# Editing a nanobody against coenzyme PQQ biosynthesis protein D

A lone tyrosine sits in a loop at this binding site, beside helices that mix charged, polar and greasy side chains. It belongs to the target, coenzyme PQQ biosynthesis protein D from Syntrophoarchaeum, whose sequence here may represent just one domain. The binder is a 112-residue nanobody. Every structure and binding effect below comes from prediction, not measurement.

Target sequence: MAVGNPKLKDSIELEEKSAYITRTSEAGMMLVDYKTNEVFEANETASIIVRLCDGKHTVDEIVDEIYANYDAQRSVIEKDVNQILKKMSEMKIIEM

Starting nanobody: EVQLVESGGGLVQAGGSLRLSCVASGIEKLFLDMAWYRQPPGNERDWVATIKNNQSKPADSVKGRFTVSRDNAKNTLYLQMNSLEPEDTATYYCWDTYAGIWGQGTLVTVSS

Predicted structure:
């Protein structure tokens, strides 16, 4: 209950991978922290999740969005989304 | 914490085959999206192939030669590498594809 809606840290922006890497990469975006100059690669699914980390979507709403576009059971997607958000919080990419 | 440990690398002759394994710990199950990357000597880390649920999507350079698969009961991701070429020589890493931390990897050396 103390967990709020996930929100990207204000210093993080989403950027095209081609602006940051020249090597081959799977589809997705770069997450760039302009305060620390750290960069993180995100795949296509993570990019969708991150765009919904605006402080205005619950975790359950994020799960629903992924579920609508993924061929897997909702309970499996829910576990994945929760683990991804936990990892991103531990890496200081998002706030909960 | 999530940990990904790669194994199965070694020395192999061109034209040969090798299967790499990646065992995950610190999570209840493998993520639906998982990937393999490789770092050739003196080069940047390149994407090799992704699996989304059970669908393998290889990079063009390895299409038709490399296949990703998973065994969810063992929390293990596999990379089957066939028709190996010397340019496939690299340290291979598995990755959860969401903004992870890279492990030590497993070295594959393909001799001509």
């Amino acid at each position: 209950m103390a967990v709020g809606n996930p929100k990207l840290k204000d210093s993080i922006e989403l950027e095209e991978k081609s602006a940051y890497i020249t090597r081959t990469s799977e589809a997705g975006m770069m997450l760039v922290d302009y305060k620390t100059n750290e960069v993180f690669e995100a795949n296509e699914t993570a990019s969708i999740i991150v765009r919904l980390c605006d402080g205005k979507h619950t975790v359950d709403e994020i799960v629903d969005e992924i579920y609508a576009n993924y061929d897997a059971q909702r309970s499996v997607i829910e576990k994945d989304v929760n683990q991804i958000l936990k990892k991103m919080s531990e890496m200081k990419i998002i706030e909960m | 914490e999530v940990q990904l440990v790669e194994s199965g690398g070694g020395l192999v002759q061109a034209g040969g085959s090798l299967r790499l394994s990646c065992v995950a710990s610190g999570i209840e199950k493998l993520f639906l999206d998982m990937a393999w990357y490789r770092q050739p000597p003196g080069n940047e880390r390149d994407w090799v192939a992704t699996i989304k649920n059970n669908q393998s999507k290889p990079a063009d350079s390895v299409k038709g030669r490399f296949t990703v698969s998973r065994d969810n009961a063992k929390n293990t991701l596999y990379l089957q590498m066939n028709s190996l070429e010397p340019e496939d020589t690299a340290t291979y890493y598995c990755w959860d594809t969401y903004a992870g931390i890279w492990g030590q990897g497993t070295l594959v050396t393909v001799s001509s």

Residues are numbered sequentially along each chain, without an antibody numbering scheme. In the starting model, the nanobody's Leu32 nestles against that tyrosine, the target's Tyr70, with all three binding loops (CDR1, CDR2 and CDR3) and some framework touching the target. Each candidate is compared with the current lead, initially the starting design.

## Asparagine in place of Leu30

What happens when this CDR1 leucine turns polar?

Result: The candidate is predicted to bind far worse. Leu30 has no steady contact with the target, yet the variant cannot be placed with confidence. Contacts do not explain the loss, though the leucine may support the loop's shape.

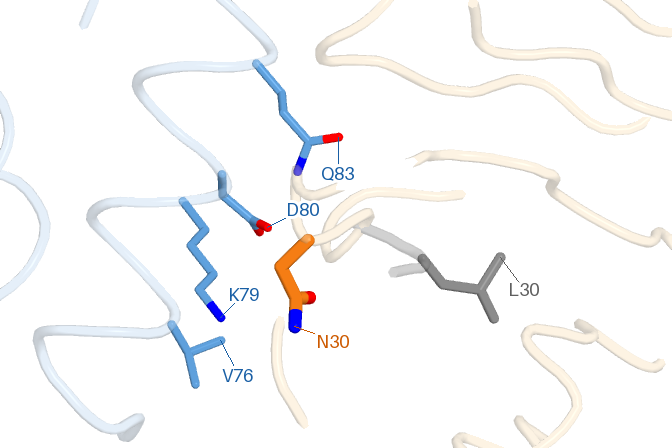
Asparagine in place of Leu30 near the target's Val76, Lys79, Asp80 and Gln83, with the old side chain gray, the new one orange and target residues blue. Throughout, dashed lines are the polar contacts of just the one model drawn; some don't hold up in repeat predictions, and the text doesn't count them.

## Alanine in place of Asp33

How does a methyl group compare with an acid at this CDR1 position?

Result: The edit is predicted to destabilize the complex greatly. Asp33 hydrogen bonds to the target's Asn43, Thr45 and Tyr70. Alanine's side chain cannot form such bonds, which probably explains why no reliable pose emerges.

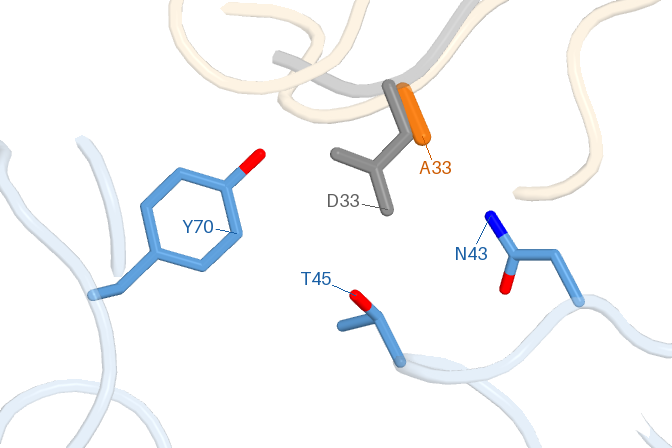
Alanine in place of Asp33, with the target's Asn43, Thr45 and Tyr70.

## Tyrosine in place of Ile27

What does an aromatic ring do early in CDR1?

Result: The nanobody is predicted to bind much worse. Ile27 makes no lasting contact with the target, so no lost interaction accounts for the variant's uncertain placement. The larger ring may disturb the loop itself.

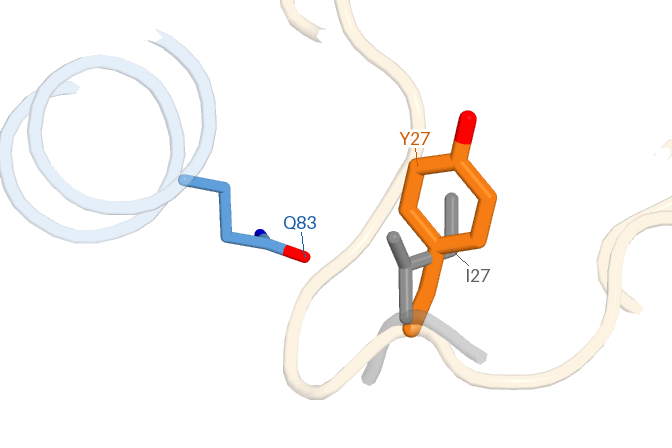
Tyrosine in place of Ile27, with the target's Gln83.

## Lysine in place of Glu28, serine in place of Asp33

How does CDR1 fare with these two acids replaced?

Result: Together, the edits are predicted to destabilize the complex severely. Glu28 forms a salt bridge with the target's Lys79, which another lysine would be expected to repel. Serine may be too short to keep Asp33's hydrogen bonds. The model finds no convincing arrangement, and the two effects cannot be separated.

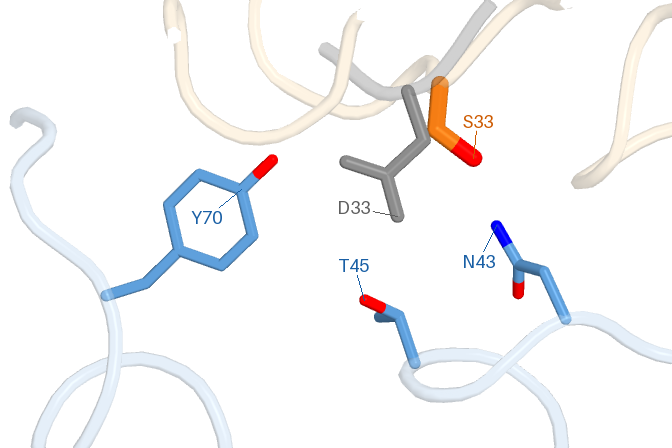
Serine in place of Asp33, with the target's Asn43, Thr45 and Tyr70.

## Phenylalanine in place of Trp95

What follows from a smaller aromatic residue at the base of CDR3?

Result: This candidate is predicted to bind far worse, and its pose is unresolved. Trp95 has no consistent target contact in the current lead, so the interface offers no explanation. Its larger ring system may help brace the nanobody's loops.

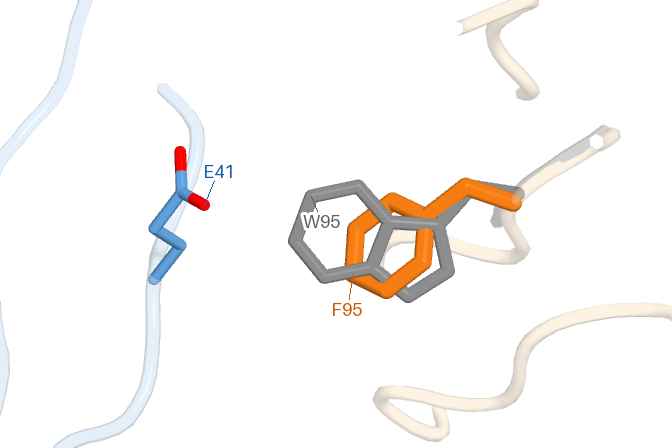
Phenylalanine in place of Trp95, with the target's Glu41.

## Glutamate in place of Asp33

What difference does one more methylene group make?

Result: The edit is predicted to stabilize the complex, and this candidate becomes the current lead. Aspartate bonds to the target's Asn43, Thr45 and Tyr70. Glutamate gives up the Asn43 and Tyr70 bonds but keeps one to Thr45, lies along residues 43 to 45, and hydrogen bonds to the backbone of the target's Glu44 and Thr45.

Backbone NH groups at the start of a helix are good partners for a carboxylate. Reaching them plausibly outweighs the like charge of the target's nearby Glu44.

The interface also shifts elsewhere. The nanobody's Lys29 trades its salt bridge with the target's Asp80 for a backbone hydrogen bond to Gln83. The nanobody's Asp46 and Trp95 now meet the target's Arg23 and Asn43, respectively. Its Trp47 loses a backbone bond to the target's Thr24, and its Tyr98 leaves the target's Ile84.

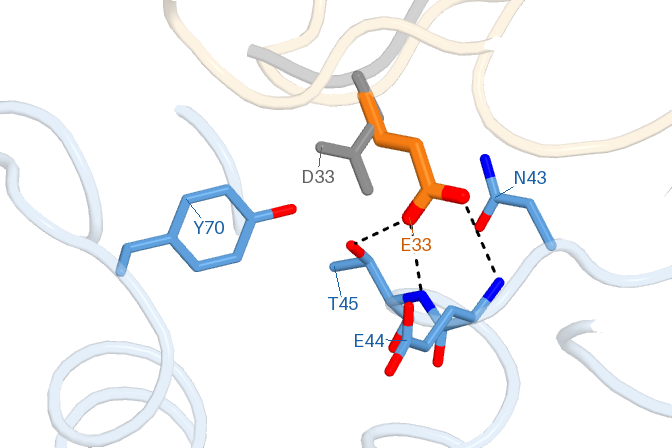
Glutamate in place of Asp33, with the target's Asn43, Glu44, Thr45 and Tyr70.

## Valine in place of Leu30

How does a shorter hydrophobic side chain behave here?

Result: The valine variant is predicted to bind far worse and has no dependable pose. In the current lead, Leu30 only grazes the target's Asp80 and Gln83, too little to explain the loss. Being hydrophobic is apparently not enough at this position.

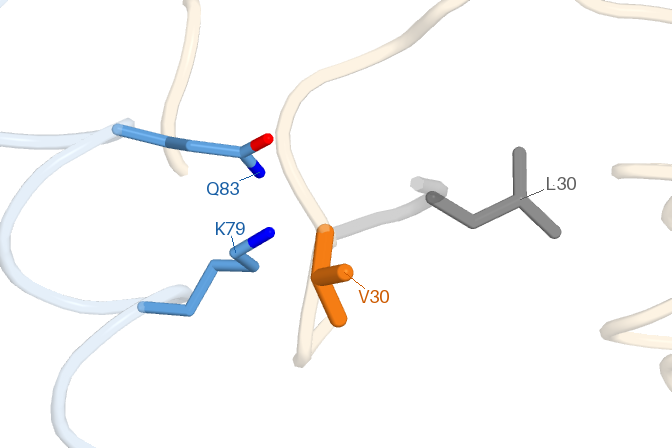
Valine in place of Leu30, with the target's Lys79 and Gln83.

## Phenylalanine in place of Leu30, glutamate in place of Phe31

What happens when CDR1's ring moves back one position and an acid follows it?

Result: The pair is predicted to destabilize the complex greatly, leaving the binding mode unclear. Phe31 rests against the target's Gln83 and Ile84, and a charged glutamate is a poor match for isoleucine. However, the barely engaged Leu30 has already proved sensitive, so either edit could be responsible.

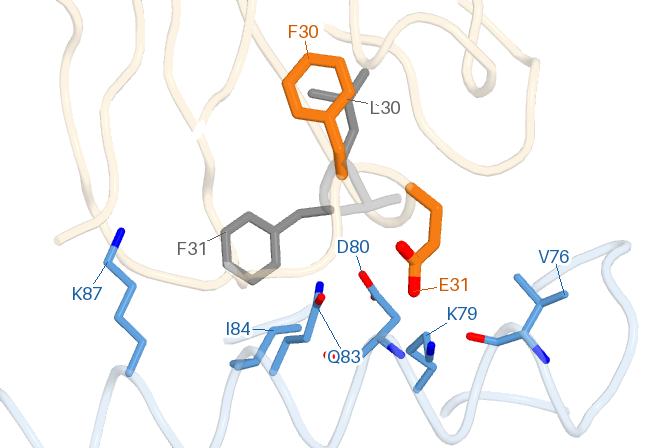
Phenylalanine in place of Leu30 and glutamate in place of Phe31, with the target's Asp80, Gln83, Ile84 and Lys87.

## Tyrosine in place of Glu28

How does a polar ring compare with this CDR1 acid?

Result: With tyrosine, the nanobody is predicted to bind much worse. Glu28 lies against the target's Lys79 and pairs with its charge. A neutral ring cannot keep that salt bridge, a likely reason the model fails to settle on a pose.

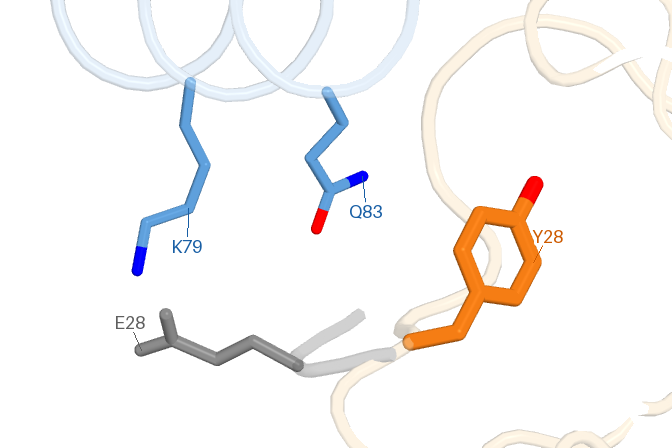
Tyrosine in place of Glu28, with the target's Lys79 and Gln83.

## Asparagine in place of Gln55

What does shortening this CDR2 amide do?

Result: The edit is predicted to destabilize the complex sharply. Gln55 merely brushes the target's Asp71, and asparagine offers the same functional group, yet the variant has no trustworthy placement. The contacts leave this unexplained.

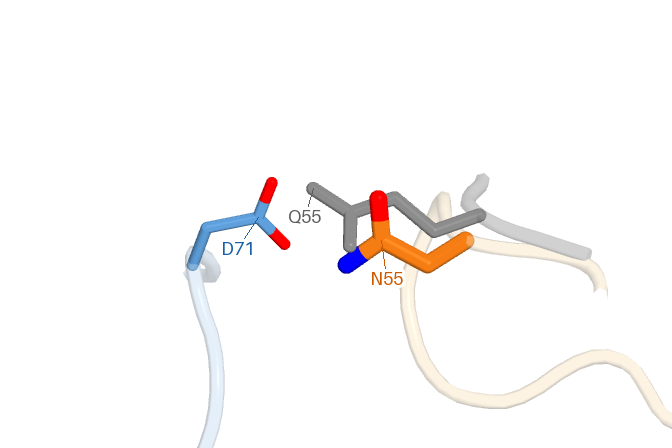
Asparagine in place of Gln55, with the target's Asp71.

## Histidine in place of Phe31

How does a smaller, more polar ring fare in CDR1?

Result: The candidate is predicted to bind far worse, with its position on the target uncertain. Phe31 covers the target's Gln83 and Ile84. Histidine, like glutamate earlier, offers less nonpolar surface, suggesting that this stretch of helix prefers a hydrophobic partner.

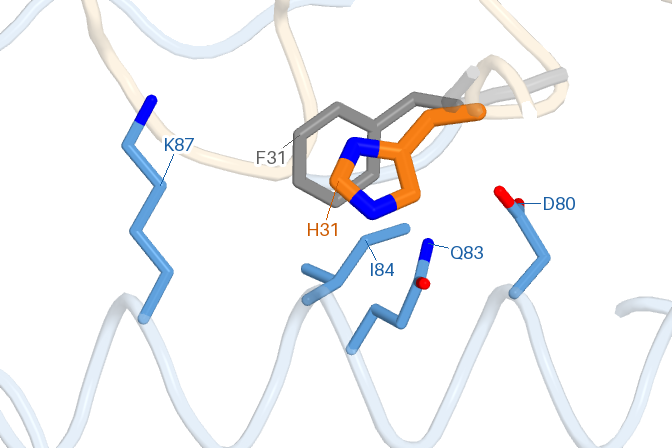
Histidine in place of Phe31, with the target's Asp80, Gln83, Ile84 and Lys87.

## Alanine in place of Asn53, arginine in place of Thr97

What comes of a smaller residue in CDR2 and a larger one in CDR3?

Result: These edits are predicted to destabilize the complex severely, and no credible pose is found. Asn53 only skims the target's Tyr70, Asp71 and Ala72. Thr97 is more closely engaged, bonding backbone to backbone with the target's Asn43 and touching Ile84. Arginine might crowd that spot, but neither edit is tested alone.

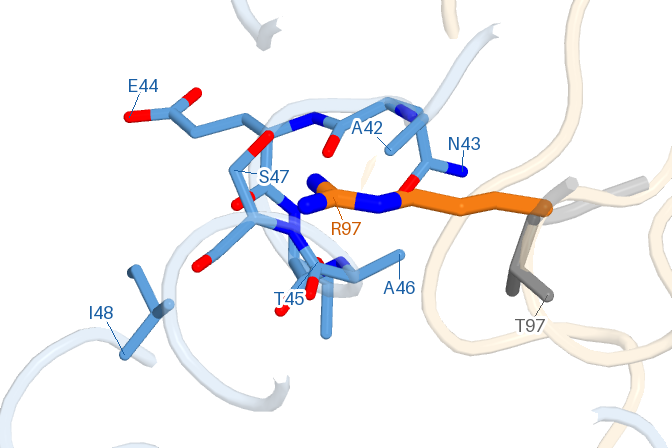
Arginine in place of Thr97, with target residues including Ala42, Asn43, Glu44 and Thr45.

## Tryptophan in place of Glu28

What does the largest aromatic side chain do at this position?

Result: It is predicted to make the nanobody bind far worse, without a well-defined pose. Like tyrosine, tryptophan cannot reproduce Glu28's salt bridge with the target's Lys79. Charge pairing seems more valuable here than added surface.

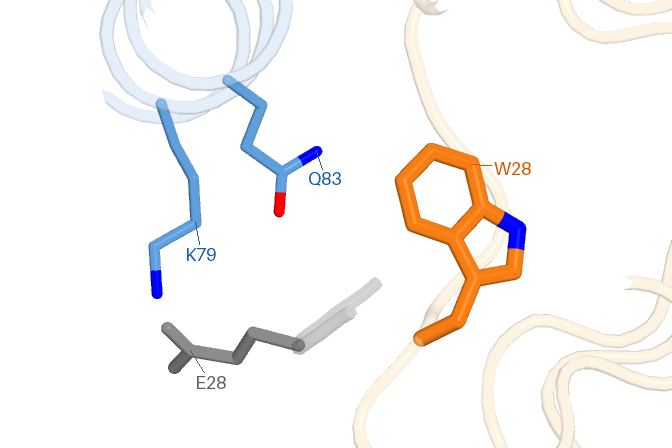
Tryptophan in place of Glu28, with the target's Lys79 and Gln83.

## Glutamate in place of Lys29, threonine in place of Tyr98

How does a charge reversal in CDR1 combine with a smaller side chain in CDR3?

Result: The candidate is predicted to bind better and becomes the current lead, keeping Glu33. Glu29 retains Lys29's backbone hydrogen bond to the target's Gln83 and adds a salt bridge with the target's Lys79, where Glu28 no longer makes one.

Tyr98 spreads across the target's Phe40, Ala42, Lys87, Met91 and Ile93. Thr98 keeps the contacts with Ala42 and Met91, along with a backbone hydrogen bond to Lys87. The new charge pairing may help, or threonine may fit more easily, but the gain cannot be assigned to either edit.

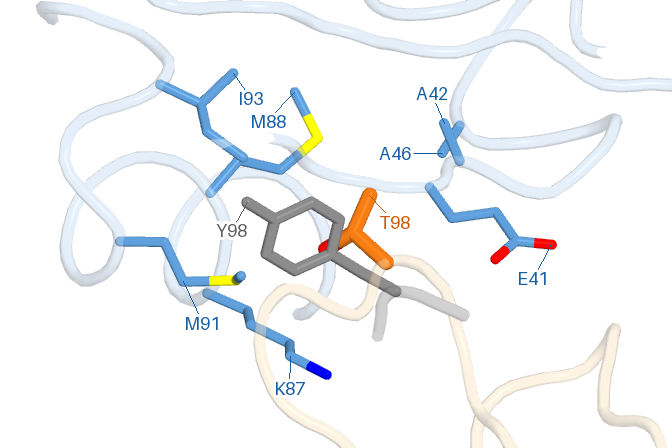
Threonine in place of Tyr98, with target residues including Ala42, Lys87, Met91 and Ile93.

## Serine in place of Glu33

How does a short hydroxyl side chain compare with glutamate?

Result: Serine is predicted to destabilize the complex greatly, leaving no reliable pose. Glu33 reaches the backbone of the target's Glu44 and Thr45, and serine probably lacks both the length and the charge to do likewise. This agrees with the earlier alanine and serine candidates.

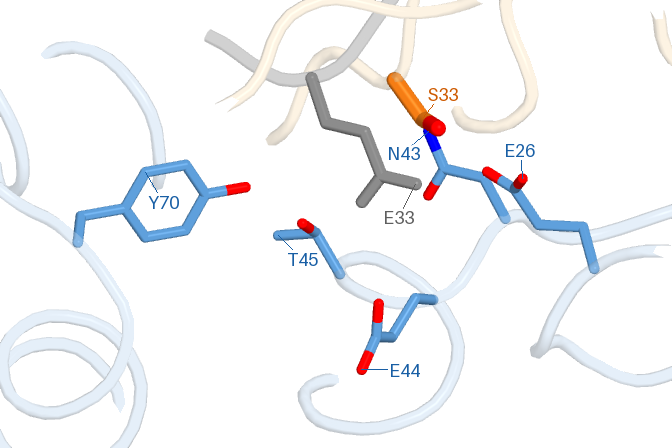
Serine in place of Glu33, with the target's Asn43, Glu44, Thr45 and Tyr70.

## Isoleucine in place of Leu30

What happens when the same atoms branch differently?

Result: The isomer is predicted to bind far worse and cannot be positioned confidently. Leu30's faint contacts with the target's Asp80 and Gln83 again explain little. Since polar, smaller and equal-sized replacements all fare badly, CDR1 may depend on leucine's particular shape.

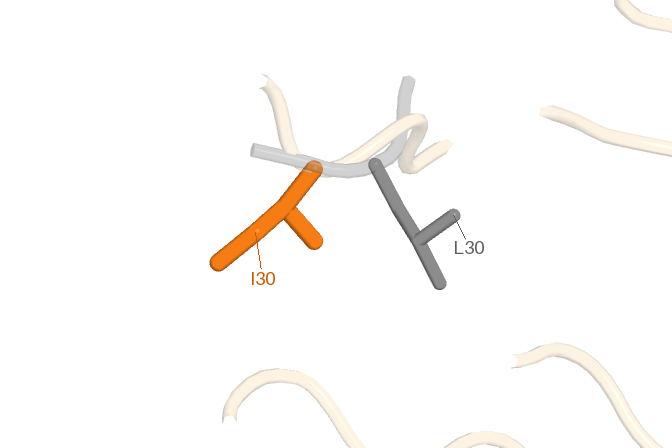
Isoleucine in place of Leu30, with no target residue close enough to be drawn.

## Histidine in place of Asp96

What does exchanging this CDR3 acid for a ring do?

Result: The edit is predicted to destabilize the complex severely. Asp96 lies against the target's Lys87 in a salt bridge, while its backbone bonds to the target's Asn43. Histidine removes the negative charge, which may be why the pose becomes uncertain.

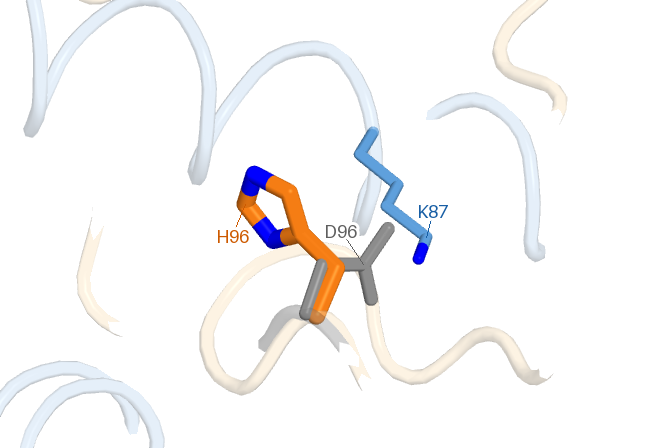
Histidine in place of Asp96, with the target's Lys87.

## The final design

The best design carries glutamate in place of Lys29, glutamate in place of Asp33 and threonine in place of Tyr98. It is predicted to bind far better than the starting nanobody, although its modelled interface is only moderately confident.

Final sequence: EVQLVESGGGLVQAGGSLRLSCVASGIEELFLEMAWYRQPPGNERDWVATIKNNQSKPADSVKGRFTVSRDNAKNTLYLQMNSLEPEDTATYYCWDTTAGIWGQGTLVTVSS

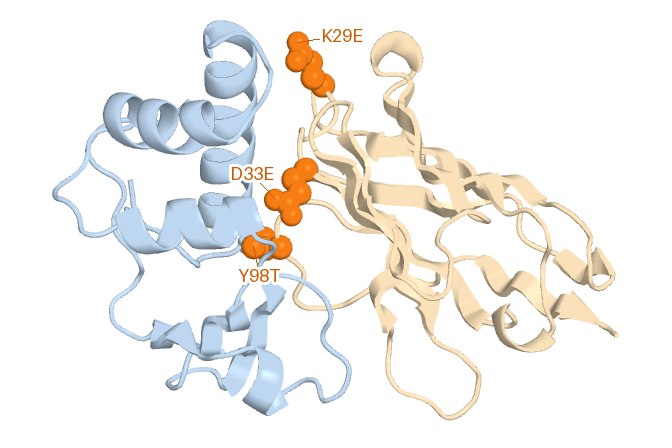
The whole final complex, with the target pale blue, the nanobody pale orange and side chains that differ from the start as orange spheres.

## What this target wants from a binder

The predictions favor an acid at nanobody position 33, preferably glutamate, reaching the backbone of the target's Glu44 and Thr45. They also favor acids facing the target's lysines: Glu28 or Glu29 for Lys79, and Asp96 for Lys87.

Hydrophobic contact comes from the nanobody's Phe31, on the target's Gln83 and Ile84, and from its Leu32, untested here, against the target's Tyr70, Val76 and Ile77. CDR3 follows the target's residues 41 to 43, with Thr97 and Ala99 bonding backbone to backbone. Threonine suffices at nanobody position 98, at least alongside Glu29.

The predictions disfavor small neutral residues at nanobody position 33, aromatics at 28, polar replacements at 31 and histidine at 96. They also favor keeping the nanobody's Ile27, Leu30, Gln55 and Trp95, where edits bring large predicted losses despite little or no target contact at the time.